Student: A phenylalanine stands out on one strand of this site, in an ACT domain-containing protein from an unclassified Amycolatopsis. The binder is a nanobody.

Target: MPDRLSVIVDHTPDVLARVVQLCRGRGYPIEELTFGATDHPAVARLTVVVGEGPRPVGRLALQLDRLVGVQRVVTEPAAELAAV

Starting design: QVQLVESGGGVVQTGDSLMLSCTVSGHTLSNYASGWFRQTPRKQREFVAAIFGSFGVTIYGNSVKGRFTVSRDNAKNMVYLRMNSLKPEDTAVYFCAVSREEGFLSLSRLEKYYWGQGTQVTVSS

A model of the two together, with the target as the first chain:
């Protein structure tokens, strides 16, 4: 089952490349990308769907959260886990 | 009316290089995903390479990474695929594709693209 990450990023050219490079460098195949605006003009939403990687996707989310230009990472189904 | 026309296919030898071109009309490229898929008989179309977004981030399928280069010319509305170190397993019909939606790329959701008619590439051993 593919994992979906919602990545809240600075609306700058370099952040998309950083996210893609990190996912691929950690062994997660990228299956889908969606890049869209938010209500805040300096912030964009990048949705990444990844295939099976070498480790749980929560690890990837933590690594993405540390990138320059990344403000927040939310994993799906993180909302399902939080409902417990 | 969106039209995609591929060219540059042909018969080549193992180890050769080949360049495919795609002319796109009725659509712009800048904020869309554009690239290439390929198909052999009795298999589904396989993702080859794409270029995504206004900054031109490239994504490659694992079987072609390091050998193929995708590029585009937004002013000419052209998409290219340079194929180096060709192998017999690269033999396929190659299809140009452009995403229907801005800011979207998928390796598997084929209904999300406009498609060309395809160009045959045959690599002899």
């Amino acid at each position: 089952m593919p994992d979906r990450l919602s990545v809240i990023v600075d609306h700058t050219p370099d952040v998309l490349a950083r996210v893609v490079q990190l996912c691929r460098g950690r062994g997660y195949p990228i299956e889908e990308l969606t890049f869209g605006a938010t209500d805040h003009p300096a912030v964009a939403r990048l949705t990444v769907v990844v295939g099976e990687g070498p480790r749980p996707v929560g690890r990837l989310a933590l690594q993405l959260d540390r990138l320059v230009g990344v403000q927040r990472v939310v994993t799906e189904p993180a909302a399902e886990l939080a409902a417990v | 009316q969106v039209q995609l026309v591929e060219s540059g296919g042909g018969v080549v030898q193992t180890g050769d290089s080949l360049m495919l071109s795609c002319t796109v009309s009725g659509h712009t490229l800048s904020n869309y995903a554009s690239g290439w898929f390929r198909q052999t008989p009795r298999k589904q179309r396989e993702f080859v390479a794409a270029i995504f977004g206004s900054f031109g981030v490239t994504i490659y399928g694992n079987s072609v990474k390091g050998r193929f280069t995708v590029s585009r010319d937004n002013a000419k509305n052209m998409v290219y695929l340079r194929m180096n170190s060709l192998k017999p397993e690269d033999t396929a019909v190659y299809f140009c594709a452009v995403s229907r939606e801005e800011g979207f790329l998928s390796l598997s959701r084929l209904e999300k693209y406009y498609w060309g008619q395809g160009t045959q590439v045959t690599v002899s051993s």

How do they meet?

Tutor: Every structure and outcome here is predicted by computation, not measured. Numbering runs sequentially along each chain, without an antibody scheme: residues we discuss up to 35 are the target's, and those from 52 onward the binder's. CDR3 makes backbone hydrogen bonds to the strand at Glu31, Leu33 and that phenylalanine, Phe35. CDR2 covers the helix bearing Pro13, Leu16, Ala17 and Val20.

Student: What happens with F55L, S106A and L107G together?

Tutor: That mutant scores far below the start, with no reliable pose. Originally, Phe55 in CDR2 rests on Thr12 and Pro13, while CDR3's Ser106 and Leu107 lie against Glu32 and Glu31. All three shrink, so the blame cannot be divided.

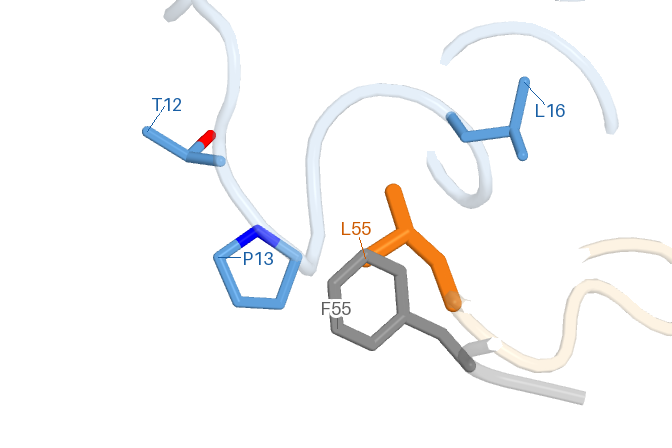
F55L near Thr12, Pro13 and Leu16, with the old side chain gray, the new one orange and target residues blue. The close-ups each come from a single predicted structure, whose polar contacts are dashed; some don't hold up in repeat predictions, and the text doesn't count them.

Student: And F55I with S106Y?

Tutor: It also ranks far lower, and its placement is uncertain. Isoleucine may fit Pro13 less well than a flat ring, or tyrosine may crowd Glu32.

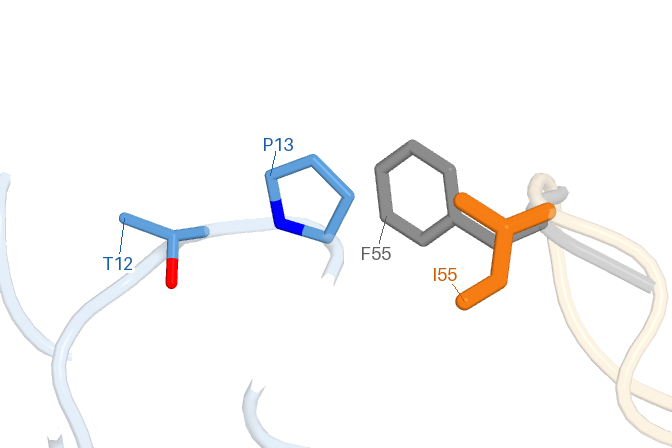
F55I by Thr12 and Pro13, with the mutant laid onto the earlier pose.

Student: What about V57I and L105I?

Tutor: Predicted affinity is lower. In CDR2, Ile57 keeps valine's contacts with Leu16 and Ala17 but loses Val20, and the binder's Phe52 leaves Leu16. In CDR3, Ile105 retains leucine's backbone bond and packing with Leu33. Thinner helix coverage may be the cost.

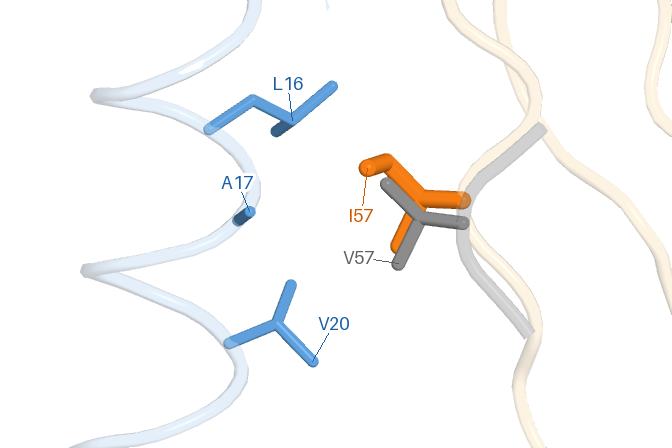
V57I beside Leu16, Ala17 and Val20.

Student: Suppose we combine F104S and L105F.

Tutor: The mutant is a far poorer predicted binder, lacking a dependable pose. Phe104 lay on Glu32 and Leu105 on Leu33, so removing one ring and adding another next door may disturb CDR3's fit along the strand.

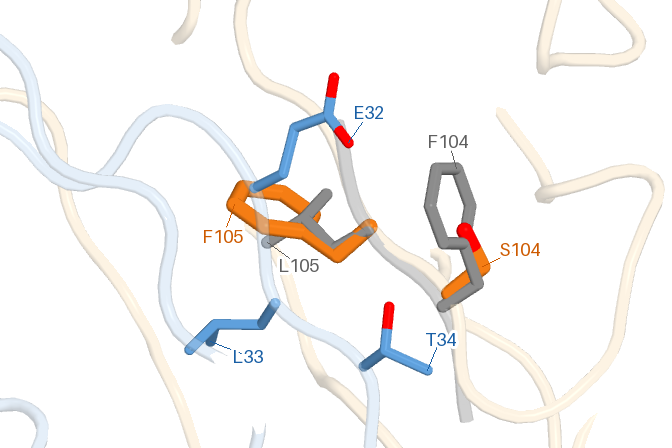
F104S and L105F alongside Glu32, Leu33 and Thr34.

Student: How does F52V with R109G fare?

Tutor: It scores far below the start and cannot be placed confidently. Phe52 spanned Leu16, Leu33 and Phe35, a hydrophobic patch joining helix and strand that valine probably cannot cover. Glycine also removes the salt bridge from CDR3's Arg109 to Glu32.

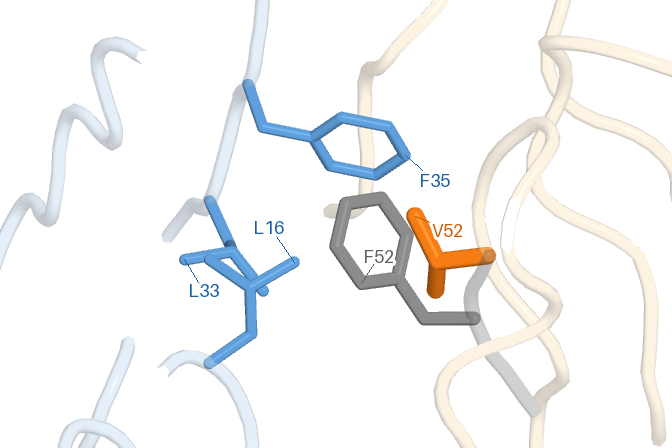
F52V facing Leu16, Leu33 and Phe35.

Student: What of F55L, V57I and G103A?

Tutor: This ranks lower. Leu55 moves from Thr12 and Pro13 to His11, and Ile57 trades Ala17 and Val20 for Pro13 and Phe35. Ala103 preserves glycine's backbone bond to Phe35, so the shift of CDR2 is a plausible cause.

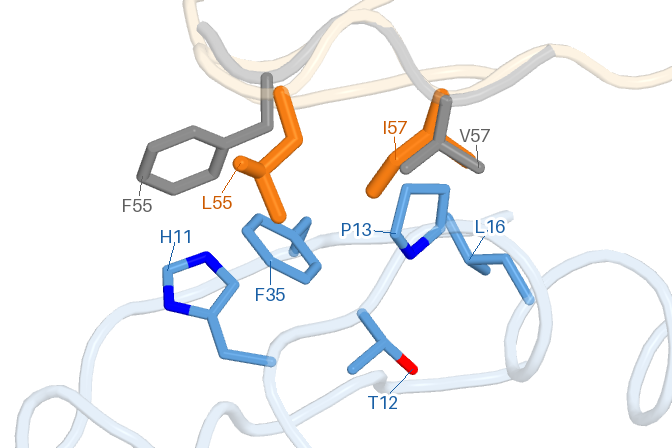
F55L and V57I among His11, Thr12, Pro13, Leu16 and Phe35, with the old binder laid onto the new pose.

Student: And R109I alone?

Tutor: Its predicted affinity is lower. Arginine paired with the negative charge of Glu32, whereas neutral isoleucine only grazes it. That salt bridge seems useful in this design.

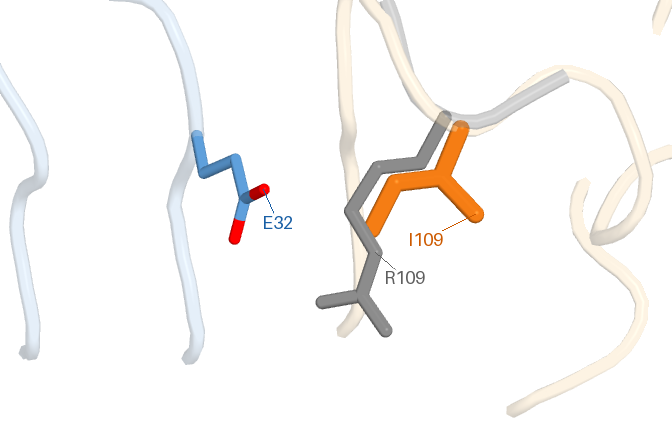
R109I opposite Glu32.

Student: What does F104S do by itself?

Tutor: It scores below the start. The ring packed against Glu32, but serine just brushes Leu33 and Thr34. A broad side chain probably helps by covering the glutamate's carbon stem.

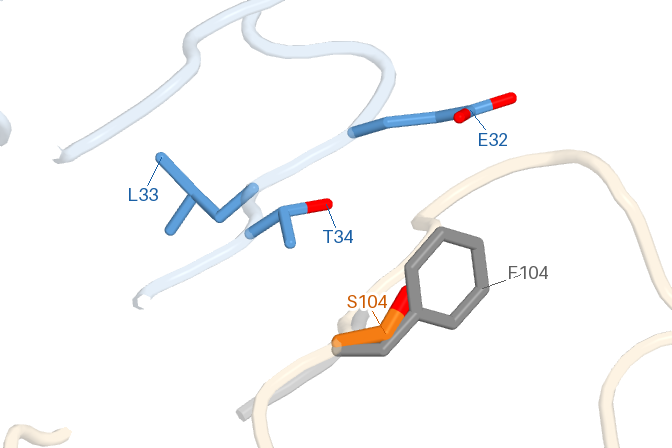
F104S near Glu32, Leu33 and Thr34.

Student: How about G103V with R109K?

Tutor: That is a poorer predicted binder. Val103 keeps the backbone bond and adds packing on Phe35, while Lys109 preserves the salt bridge and packs on Glu32. These contacts leave the decline unexplained.

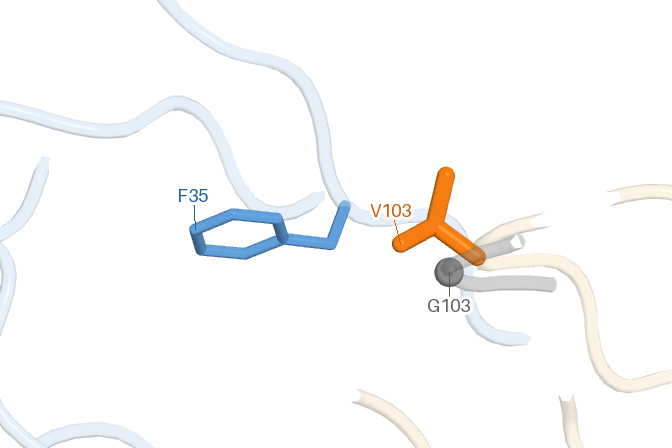
G103V next to Phe35.

Student: What about S54E, in CDR2?

Tutor: It ranks higher and becomes the best design so far. Serine had no consistent contact, while the longer glutamate just reaches His11 in a target loop. A carboxylate can accept a hydrogen bond from histidine, though so light a touch makes that explanation tentative.

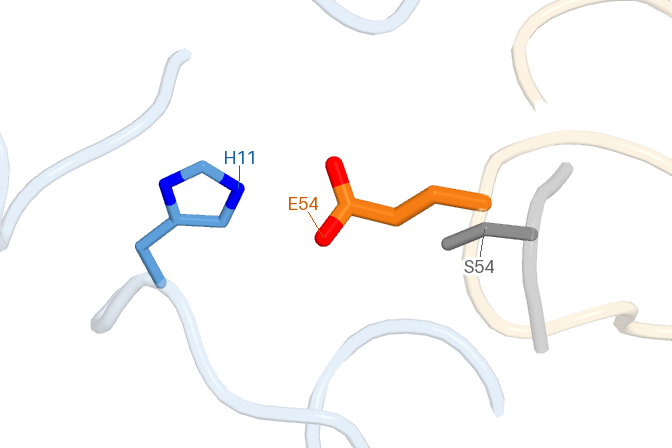
S54E near His11.

Student: Building on that, I59P and G103R?

Tutor: Predicted affinity is lower. Ile59 in CDR2 covered Val20 and Leu33; proline merely skims Arg24, and the binder's Val57 loses Ala17. Arg103 keeps the backbone bond and leans on Phe35. The lost hydrophobic packing may be responsible.

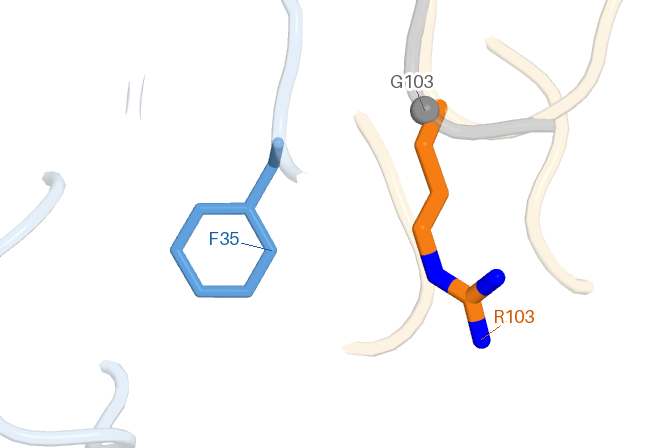
G103R against Phe35.

Student: And F104Y with L107V?

Tutor: The mutant scores above the best design so far, and both substitutions carry forward. Tyr104 keeps the ring on Glu32 and adds a hydrogen bond to it. Val107 retains the backbone bond to Glu31 and adds packing there. Either could outweigh the packing that Leu105 and Ser106 lose on the strand.

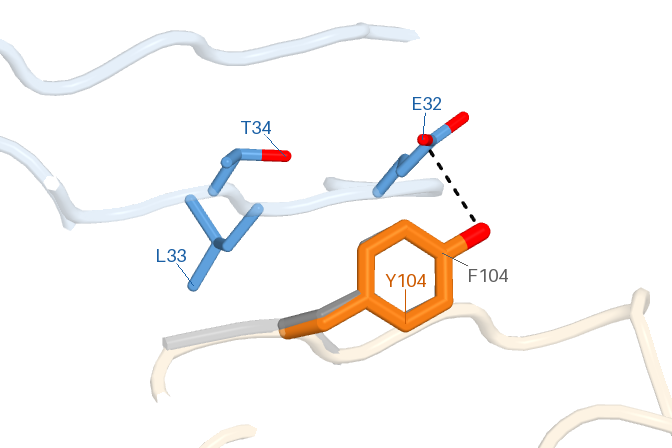
F104Y beside Glu32, Leu33 and Thr34.

Student: What does V57I do alone on this design?

Tutor: It ranks about level, so Val57 stays. Isoleucine holds Leu16 and Val20 but loses Ala17. The binder's Phe55 replaces Phe52 on Leu16, and Glu54 hydrogen-bonds to His11. Gains and losses appear to cancel.

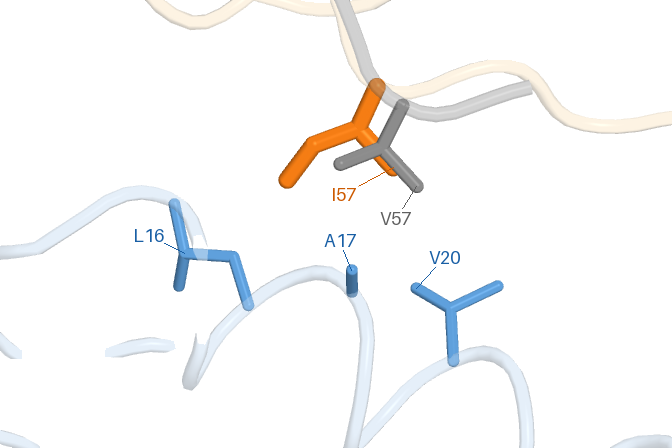
V57I against Leu16, Ala17 and Val20.

Student: What about I59M with Y104L?

Tutor: It is a poorer predicted binder. Met59 leaves Val20 and Leu33 for Ile30, and Leu104 packs on Glu32 without tyrosine's hydrogen bond. Glu54 bonds to His11, and Leu105 and Ser106 regain their packing, but apparently that does not compensate.

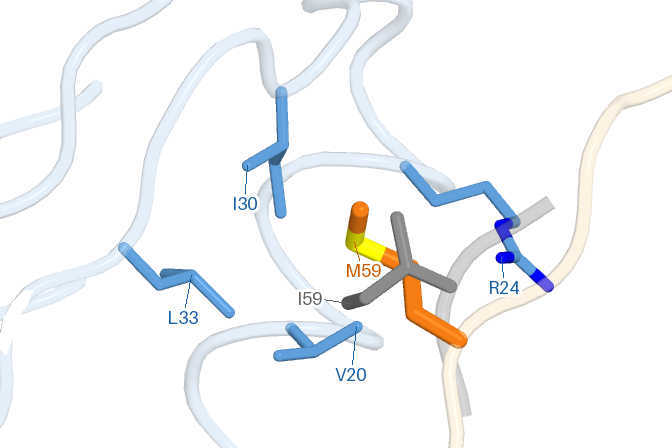
I59M among Val20, Arg24, Ile30 and Leu33.

Student: And V57I, T58P and E101R together?

Tutor: Predicted affinity is higher, making this the best design so far. Ile57 keeps Leu16, Ala17 and Val20; Pro58, like threonine, hardly touches Val20; and Arg101 in CDR3 grazes Thr34, where glutamate had no stable contact. Phe55 gains Phe35, though Tyr104 loses its hydrogen bond. Since V57I alone made little difference, proline may stiffen CDR2 or arginine may suit the acidic strand, but neither is tested separately.

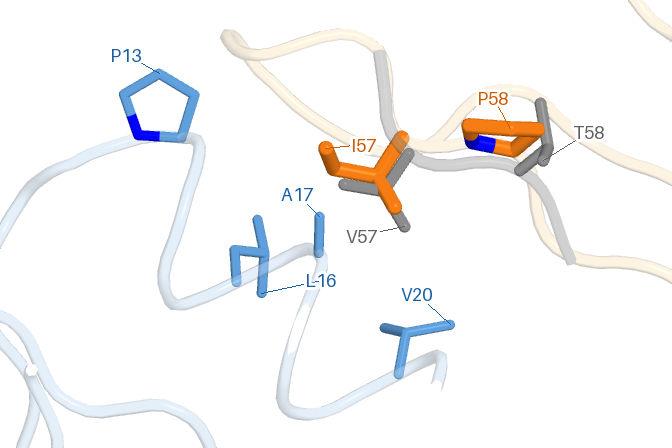
V57I and T58P near Pro13, Leu16, Ala17 and Val20.

Student: How do E54S, I57M and Y104K fare?

Tutor: That mutant ranks far lower. Ser54 drops the hydrogen bond to His11, Met57 keeps only Ala17, Lys104 moves from Glu32 to Thr34, and Phe55 leaves Phe35. These losses seem to outweigh a new backbone hydrogen bond between the binder's Tyr60 and Arg24, and a restored salt bridge from Arg109 to Glu32.

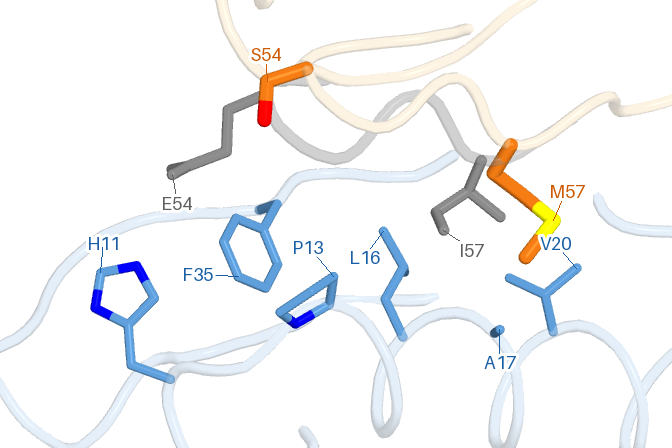
E54S and I57M with His11, Pro13, Leu16, Ala17, Val20 and Phe35.

Student: What about F55L, I57V and Y104N?

Tutor: It scores far below the best design so far. Phe55 touched His11, Thr12, Pro13 and Phe35, whereas leucine reaches only Pro13 and Asp14. Asn104 gives up Glu32 and scarcely meets Leu33 and Thr34, although Ser106 regains Glu32. Val57 keeps the same helix contacts, so suspicion falls on the lost rings.

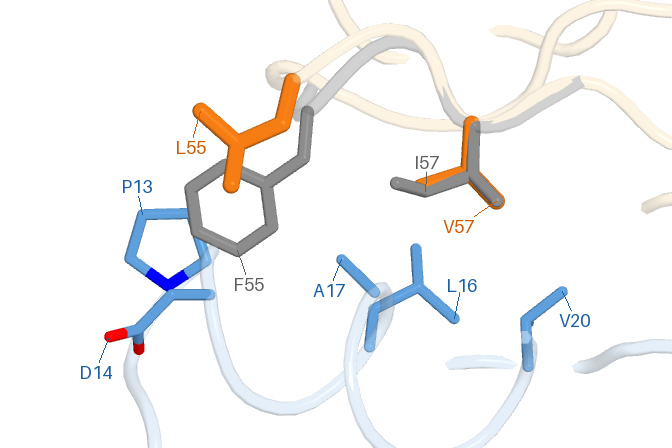
F55L and I57V near Pro13, Asp14, Leu16, Ala17 and Val20, with the old binder laid onto the new pose.

Student: And S106G alone?

Tutor: Predicted affinity is far lower, with no trustworthy pose. Serine only brushed Glu31 and Glu32, so contacts hardly explain it. Glycine may loosen the backbone between residues 105 and 107, which both bond to the strand.

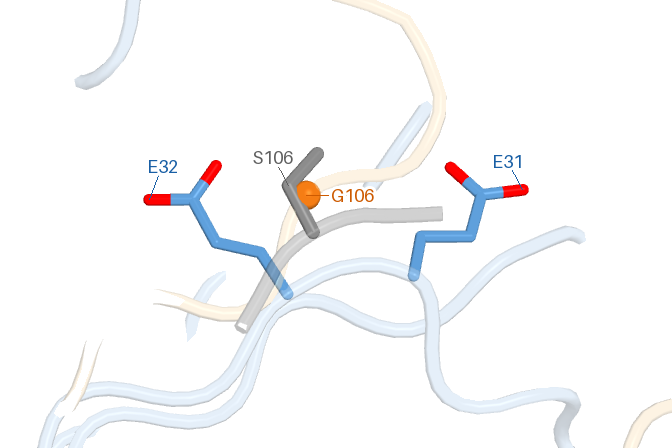
S106G by Glu31 and Glu32, with the mutant laid onto the earlier pose.

Student: What happens with L105K and V107S?

Tutor: The mutant ranks far lower, and its position is unresolved. Leu105 bonded to the backbone of Leu33, and Val107 both bonded to and packed on Glu31. Polar replacements could still make backbone bonds, but may shelter them less well from water.

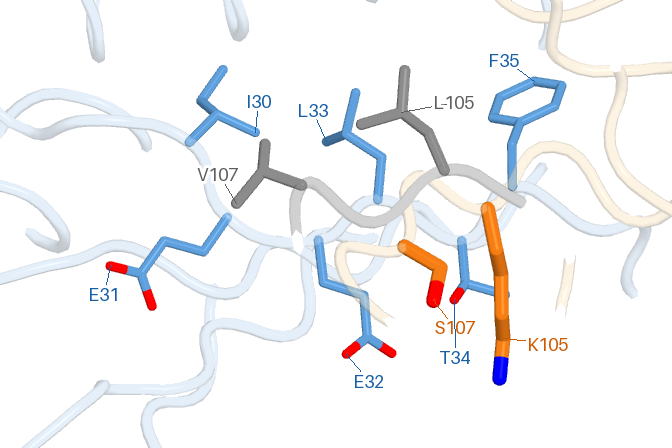
L105K and V107S along the target from Ile30 to Phe35, with the mutant laid onto the earlier pose.

Student: Which design is best overall?

Tutor: The one carrying S54E, V57I, T58P, E101R, F104Y and L107V. It scores far above the start, with a confidently predicted interface.

Final design: QVQLVESGGGVVQTGDSLMLSCTVSGHTLSNYASGWFRQTPRKQREFVAAIFGEFGIPIYGNSVKGRFTVSRDNAKNMVYLRMNSLKPEDTAVYFCAVSRREGYLSVSRLEKYYWGQGTQVTVSS

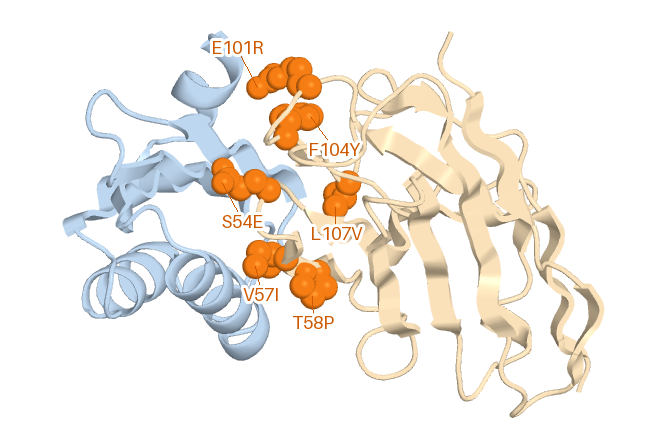
The final complex, with the target pale blue, the binder pale orange and side chains that differ from the start as orange spheres.

Student: So what does this target want from a binder?

Tutor: The predictions favor a CDR3 that pairs with the strand backbone through Gly103, Leu105 and Val107, with serine at 106 and an aromatic ring at 104 over Glu32. In CDR2, they favor phenylalanines at 52 and 55 around Leu16, Pro13 and Phe35, valine or isoleucine at 57 on the helix, isoleucine at 59 on Val20 and Leu33, and glutamate at 54 toward His11. Pro58 and Arg101 are supported only as part of a combination. Arginine at 109 is preferred to isoleucine, although the final interface lacks its salt bridge.

They argue against glycine at 106 and serine at 104. Less certainly, because those substitutions come with others, they disfavor removing the rings at 52 or 55, enlarging Gly103, and putting polar side chains at 105 and 107.